Engineer: This site mixes exposed hydrocarbon and aromatic side chains with charged ones, across helices, loops and a strand. A binder has to cover the greasy parts without stranding polar groups away from water. The target is a bacterial DUF488 domain-containing protein, and the binder is a nanobody.

Target sequence: MIRIKRVYEAPAPDDGPRFLVDRLWPRGLKKEELQLAGWLKEVAPSDALRHWFGHDSAKWEEFCQRYYAELETNSVAWQPLLDMARRQSITLLCSAHDKEHNNAVALRLFLESRIDDGH

Starting nanobody: EVQLVESGGGLVQPGGSLRLSCAASGRIFDILSMGWYRQAPGKGRELVAGITGEVGLIGYADSVKGRFTISRDNAKNTLYLQMNSLRPEDTAVYYCAFMIIRDPDDPGDTEDYWGQGTLVTVSS

A model of the two together, with the target as the first chain:
Amino acid sequence: MIRIKRVYEAPAPDDGPRFLVDRLWPRGLKKEELQLAGWLKEVAPSDALRHWFGHDSAKWEEFCQRYYAELETNSVAWQPLLDMARRQSITLLCSAHDKEHNNAVALRLFLESRIDDGH
Amino acid sequence: EVQLVESGGGLVQPGGSLRLSCAASGRIFDILSMGWYRQAPGKGRELVAGITGEVGLIGYADSVKGRFTISRDNAKNTLYLQMNSLRPEDTAVYYCAFMIIRDPDDPGDTEDYWGQGTLVTVSS
Repeated sequence: MIRIKRVYEAPAPDDGPRFLVDRLWPRGLKKEELQLAGWLKEVAPSDALRHWFGHDSAKWEEFCQRYYAELETNSVAWQPLLDMARRQSITLLCSAHDKEHNNAVALRLFLESRIDDGH
Repeated sequence: EVQLVESGGGLVQPGGSLRLSCAASGRIFDILSMGWYRQAPGKGRELVAGITGEVGLIGYADSVKGRFTISRDNAKNTLYLQMNSLRPEDTAVYYCAFMIIRDPDDPGDTEDYWGQGTLVTVSS
């Protein structure tokens, strides 16, 4: 239900609403190229956390814990996204090169844990 | 140059209602998000309600859910906050904020604009 794509991957019909979840706009892309339902800067990790993480996969587990703490104090930003994800497929877009250890993956895990309360 | 002007604040009794408005003027290409923030004496500024994206994702702080309603009129670039069932703890200066794209050819060039604030006092 929650897909992740890099901003350079082609849109697909089953993406559903598409959201950019990075704090920074991807270089070289115009708005119309992304077909965004929204740019959700407020759900992205803080600048301090992003700089501390520095795409260092050795910090992944601590990054997730610190990011989830940020999200828990900012439910205004993500609760509507969770509500939409319960009703339909959505796609989270990011520019990170590491497809396994990035903020979109962390956000999906956070949201999925809250959807899976019936399992 | 974008300017935001809030209105609608005032003194009300507990249980009362107020409707805040925030009108944006100036050259606006694209609005990424709109929000109402508040700052009570001795506290930091907190996000109360926000609308994000063209799809219009609306979120509320837990303290105001069911009592406050955010809405917008995109044709007038105006943001509203209907505040019902007001409580003394809602007393604060309320600010609207828009995040906009400054340059349509560079969507990453964004800027936050803030109003001057409007005081809401809830007291008997």

Analyst: Every structure and effect on binding here is computed, not measured. Numbering runs sequentially along each chain, with no antibody scheme.

Engineer: Weaker or stronger: the binder with D30G/G53A?

Analyst: Much weaker, by prediction. Binder D30, in CDR1, forms a salt bridge with target K31, and G53, in CDR2, grazes the target's A37 and G38. The variant has no reliable modelled pose. Glycine removes the charge and alanine may crowd a close approach, but I can't separate the two mutations.

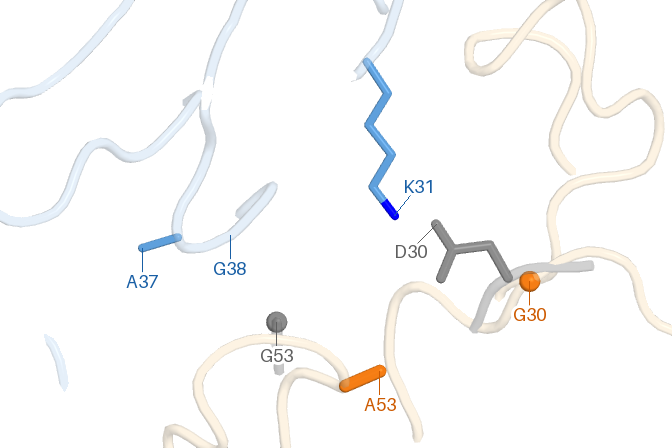
D30G/G53A near target K31, A37 and G38, with old side chains gray, new ones orange and target residues blue. Throughout, dashed lines are the polar contacts of just the one model drawn; the text counts only contacts that most of the models share.

Engineer: After G50R/V55W, how well does this binder bind?

Analyst: Probably about as well as before, the model says. Both positions are in CDR2. G50 only brushes target V76, while arginine reaches E42. Tryptophan at 55 keeps valine's side-chain contact and backbone hydrogen bond with target A37, but trades F19 for P17. The mutations could each be neutral or could cancel. The starting sequence remains the working design.

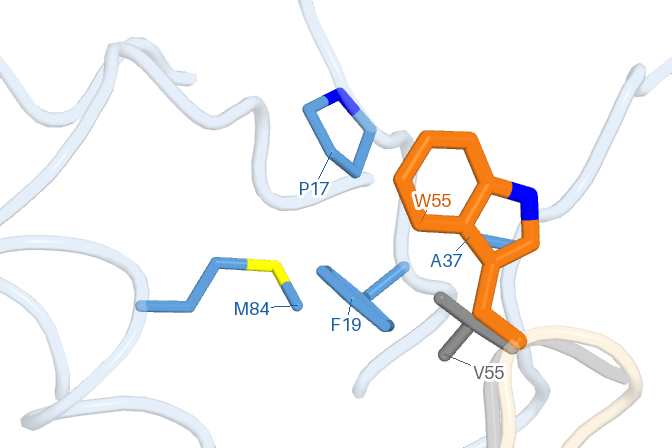
V55W with target P17, F19, A37 and M84.

Engineer: Give me a call on V55L: keep, cut, or indifferent?

Analyst: Cut; predicted binding worsens sharply. Valine sits against target F19 and A37, whereas leucine yields no trustworthy pose. Valine branches next to the backbone and favors an extended chain, which may help its hydrogen bond to A37. That is tentative, since tryptophan lacks that branch and was tolerated alongside G50R. Bulk alone doesn't explain it either.

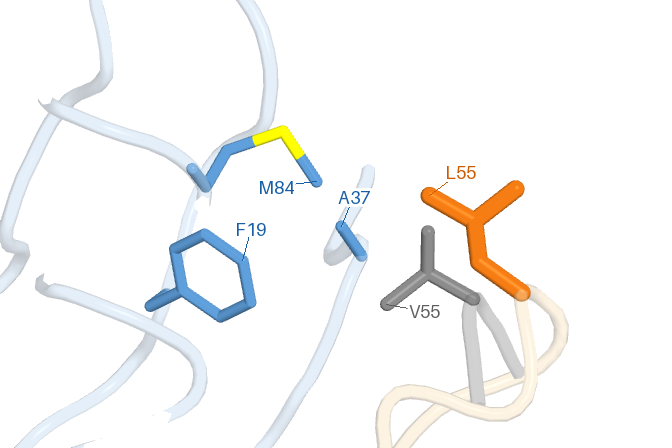
V55L with target F19, A37 and M84.

Engineer: Does T52Q give the target a stronger partner than the working design?

Analyst: Yes, a stronger partner is predicted. Threonine at this CDR2 position rests against target L40. Glutamine keeps that contact, reaches A77 and hydrogen-bonds to its backbone. Binder L57 also picks up target L81, and M99 in CDR3 picks up E42. The longer side chain seems to deliver its amide to a partner that threonine can't reach. T52Q enters the working design.

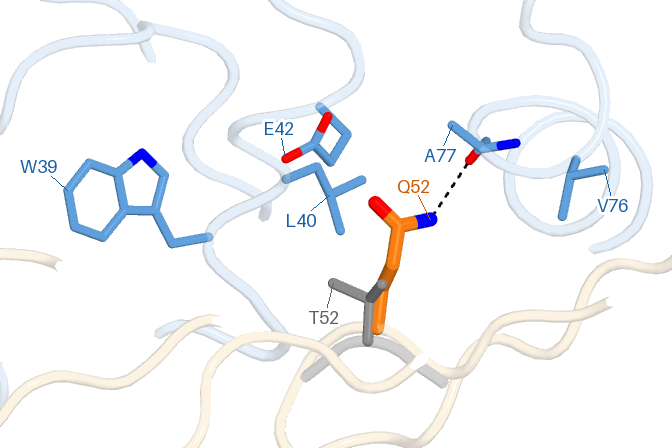
T52Q with target W39, L40, E42, V76 and A77.

Engineer: I'm worried Q52D might wreck binding. Should I be?

Analyst: Yes, binding is predicted to worsen greatly. Aspartate still touches target L40 but loses A77 and the hydrogen bond, and binder M99 lets go of target E42. It is shorter than glutamine, normally can't donate a hydrogen bond, and puts a charge beside a leucine, all of which may cost. Q52 stays.

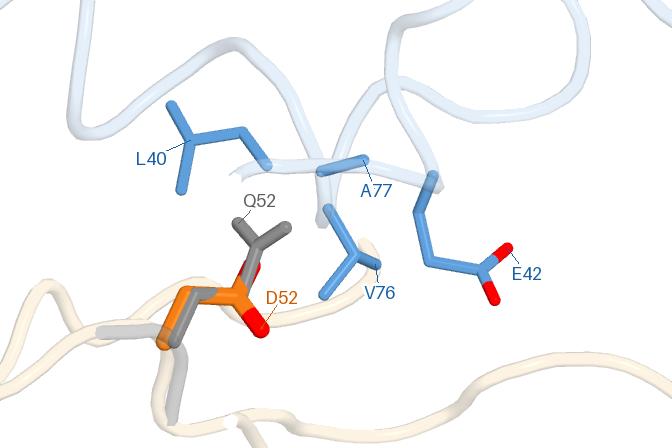
Q52D with target L40, E42, V76 and A77.

Engineer: Is the binder weaker or stronger with G59R?

Analyst: Far weaker in the prediction. G59, in CDR2, lies in light contact with target V76 and P80. With arginine, the model finds no convincing placement for the binder. A long, charged side chain may not fit against that nonpolar helix surface, so we retain glycine.

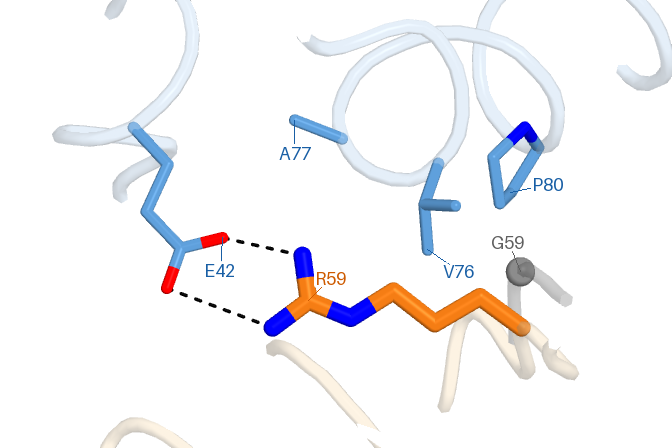
G59R with target E42, V76, A77 and P80.

Engineer: How well does it bind after E54G?

Analyst: Probably much less well, going by the calculation. Binder E54, in CDR2, makes a backbone-to-backbone hydrogen bond with target A37, which glycine merely skims. The binder's L57 also loses target L81, and its M99 loses E42. Glycine has the backbone atoms for that bond, so I infer that its flexibility lets the loop slip. E54 stays.

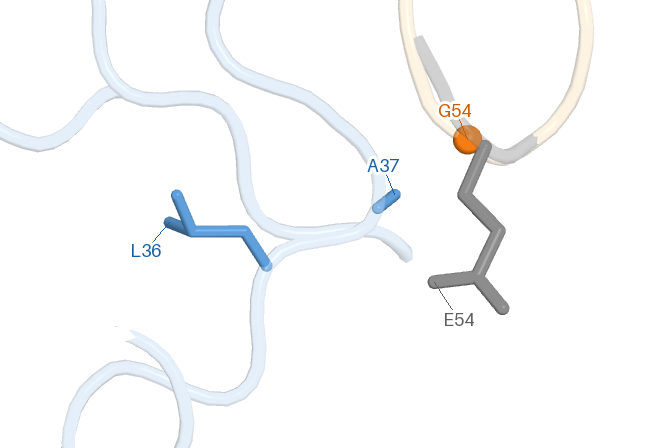
E54G with target L36 and A37.

Engineer: Keep, cut, or indifferent on G59E?

Analyst: Cut; computed binding falls steeply. Glycine's glancing contact with target V76 and P80 again gives way to an unresolved pose. Both charges fare badly, so the sign is unlikely to be the issue. Tight space, charge burial or a need for glycine's backbone freedom could each account for it.

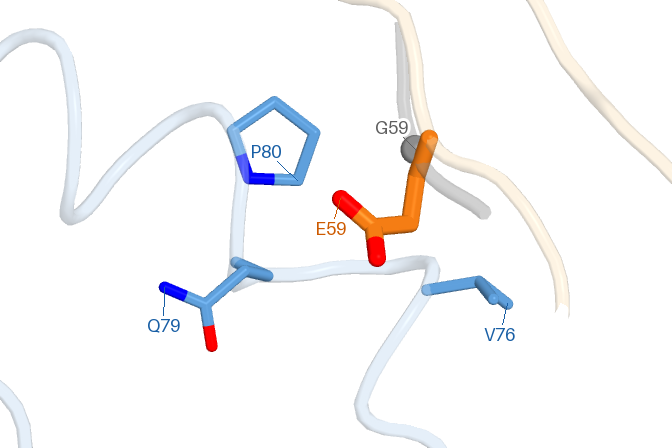
G59E with target V76, Q79 and P80.

Engineer: Could you check whether D30W makes a stronger partner than the working design?

Analyst: It does, according to the prediction. The salt bridge to target K31 goes, and tryptophan instead lies against W25, K31, L36 and W39. Binder F29 gains contact with target K31, and I101 in CDR3 with W39. An exposed salt bridge often earns little because water competes for both charges, while an indole can cover aromatic rings, leucine and lysine's hydrocarbon stem. That probably explains the gain. D30W joins T52Q in the working design.

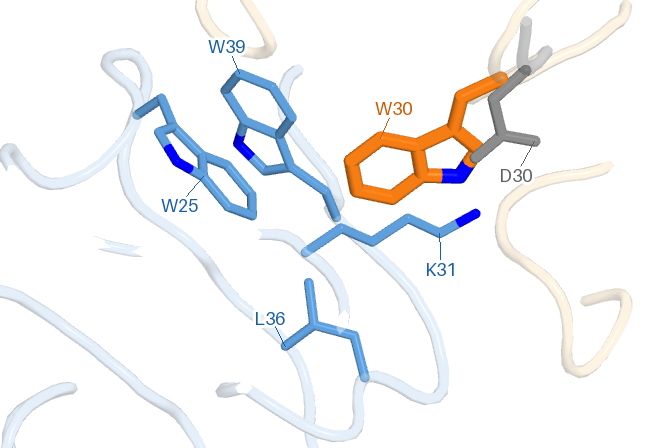
D30W with target W25, K31, L36 and W39.

Engineer: Should I worry that L57I will damage binding?

Analyst: Yes, the model expects a large loss. In the working design, this CDR2 leucine nestles among target F19, L40, P80, L81 and M84. Isoleucine keeps F19, L40 and P80 but misses L81 and M84. The two are isomers, so shape is the likely cause: leucine's branch lies farther out, where it seems to fill the hollow better. L57 stays.

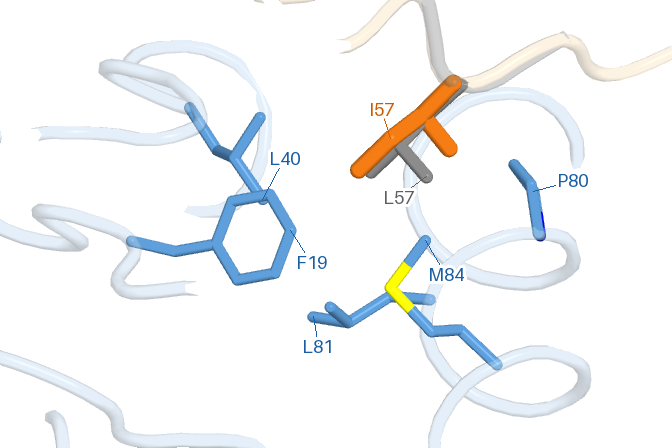
L57I with target F19, L40, P80, L81 and M84.

Engineer: Weaker or stronger with S33K?

Analyst: Weaker, as modelled. Binder S33, in CDR1, hydrogen-bonds to target E42. Lysine touches E42 but forms neither that bond nor a salt bridge, and binder M99 loses target K41. Opposite charges need suitable geometry to pair, and the longer side chain may disturb its neighbors instead. We keep serine.

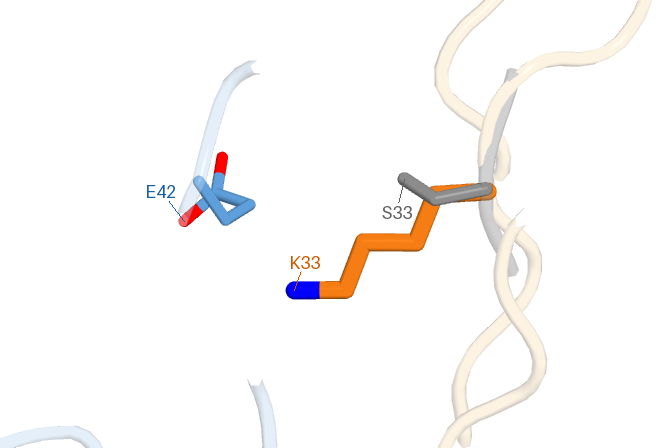
S33K with target E42.

Engineer: After G50W/G53D, how does binding look?

Analyst: Probably far worse than before, by prediction. Where G50 scarcely meets target V76, tryptophan contacts V76, A77 and P80 and hydrogen-bonds to the V76 backbone. Binder Q52 also gains target G38. But aspartate at 53 loses glycine's light touch on A37 and G38 and finds no steady partner. Elsewhere, the binder's F29 loses K31, its W30 loses W39, and its S33 loses the bond to E42. Local gains apparently come at the expense of CDR1's fit, though either mutation could be responsible. Neither is carried forward.

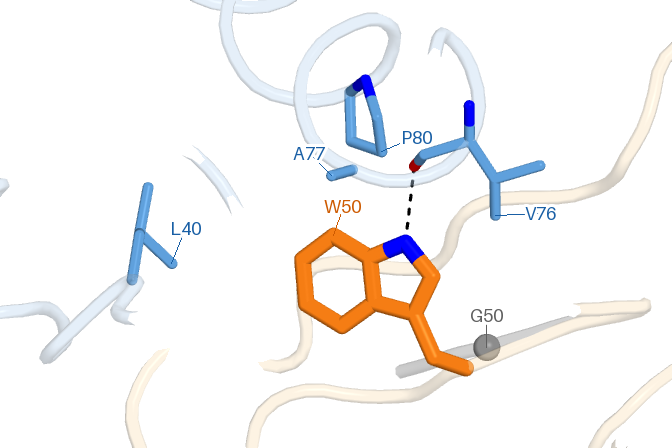
G50W with target L40, V76, A77 and P80.

Engineer: What's your call on V55T: keep, cut, or indifferent?

Analyst: Cut; predicted binding drops a long way. Valine now touches target F19, A37 and M84. Threonine retains only A37, without the backbone hydrogen bond. Binder F29 also loses target K31, W30 loses L36, and Q52 loses its bond to A77. Threonine has nearly valine's shape, so swapping a methyl for a hydroxyl probably suits this oily spot poorly. Leucine's result shows that greasiness alone isn't enough.

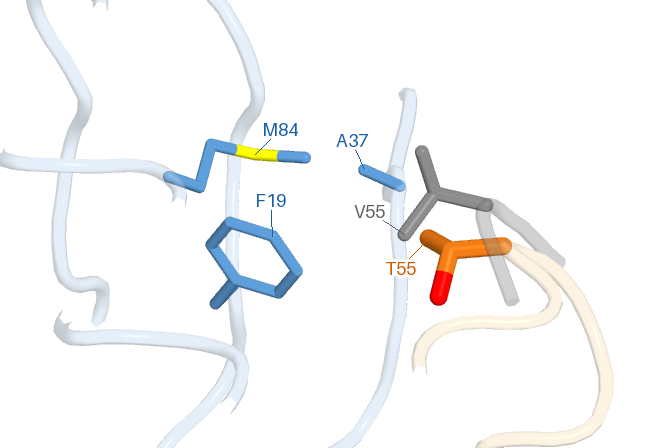
V55T with target F19, A37 and M84.

Engineer: Would W30S give the target a stronger partner?

Analyst: No, a weaker one is predicted. Serine gives up tryptophan's spread over target W25, K31, L36 and W39, leaving a faint touch on K31. Binder F29 loses target K31, V55 loses M84, and I101 loses W39. This supports the idea that the large ring both covers the patch and steadies other contacts. W30 stays.

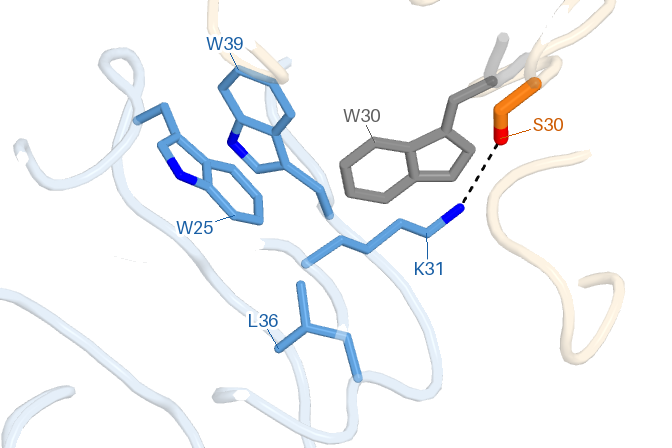
W30S with target W25, K31, L36 and W39.

Engineer: I'm worried G50M/I58Y might wreck binding. Should I be?

Analyst: No, it is predicted to enhance it. Methionine extends from glycine's marginal contact with target V76 to lie against E42, V76 and A77. At 58, also in CDR2, tyrosine grazes target P80 just as isoleucine does. Binder S33 loses its hydrogen bond to E42, so that bond appears dispensable. A flexible, nonpolar chain filling a gap is a plausible explanation, but neither mutation is isolated, and tyrosine could act indirectly. Both are carried forward.

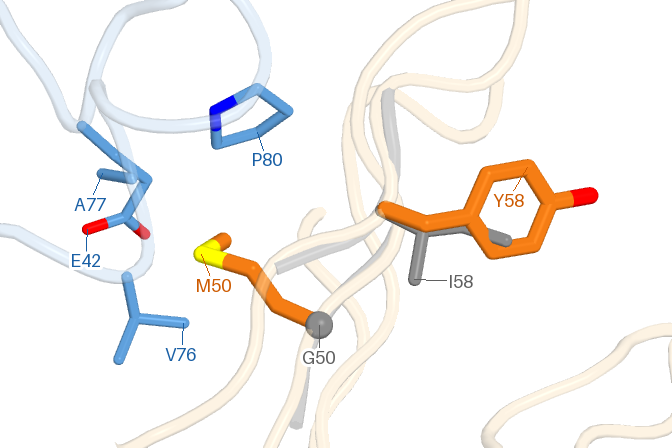
G50M/I58Y with target E42, V76, A77 and P80.

Engineer: Which design is best overall?

Analyst: The one carrying D30W/G50M/T52Q/I58Y. It has a confidently modelled interface and is predicted to bind far better than the start.

Final nanobody: EVQLVESGGGLVQPGGSLRLSCAASGRIFWILSMGWYRQAPGKGRELVAMIQGEVGLYGYADSVKGRFTISRDNAKNTLYLQMNSLRPEDTAVYYCAFMIIRDPDDPGDTEDYWGQGTLVTVSS

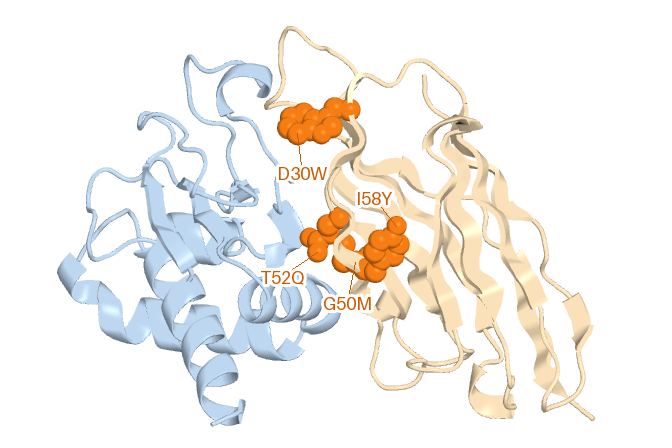
The whole final complex, with the target pale blue, the binder pale orange and side chains that differ from the start as orange spheres.

Engineer: What does this target want from a binder?

Analyst: The predictions favor well-shaped nonpolar contacts, secured by hydrogen bonds to the target's backbone. In CDR1, they favor a large aromatic at 30 over target W25, K31, L36 and W39. In CDR2, they favor glutamine at 52 to reach the A77 backbone, valine at 55 against F19, A37 and M84, and leucine at 57 to reach L81 and M84. Binder E54 and V55 bond to the A37 backbone, and E54 also forms a salt bridge with target K31 in the final model. Methionine at 50 and tyrosine at 58 are favored as a pair. Binder L32, framework L47, and CDR3's M99, I101, P107 and T110 add contacts, but their preferences are untested.

The predictions argue against charged side chains at binder position 59, aspartate at 52, lysine at 33, serine at 30 and glycine at 54. Glycine is the cautious choice at 53, although it was only replaced in paired mutations. Avoid assuming that a similar residue will do: leucine or threonine at 55 and isoleucine at 57 all bring large predicted losses.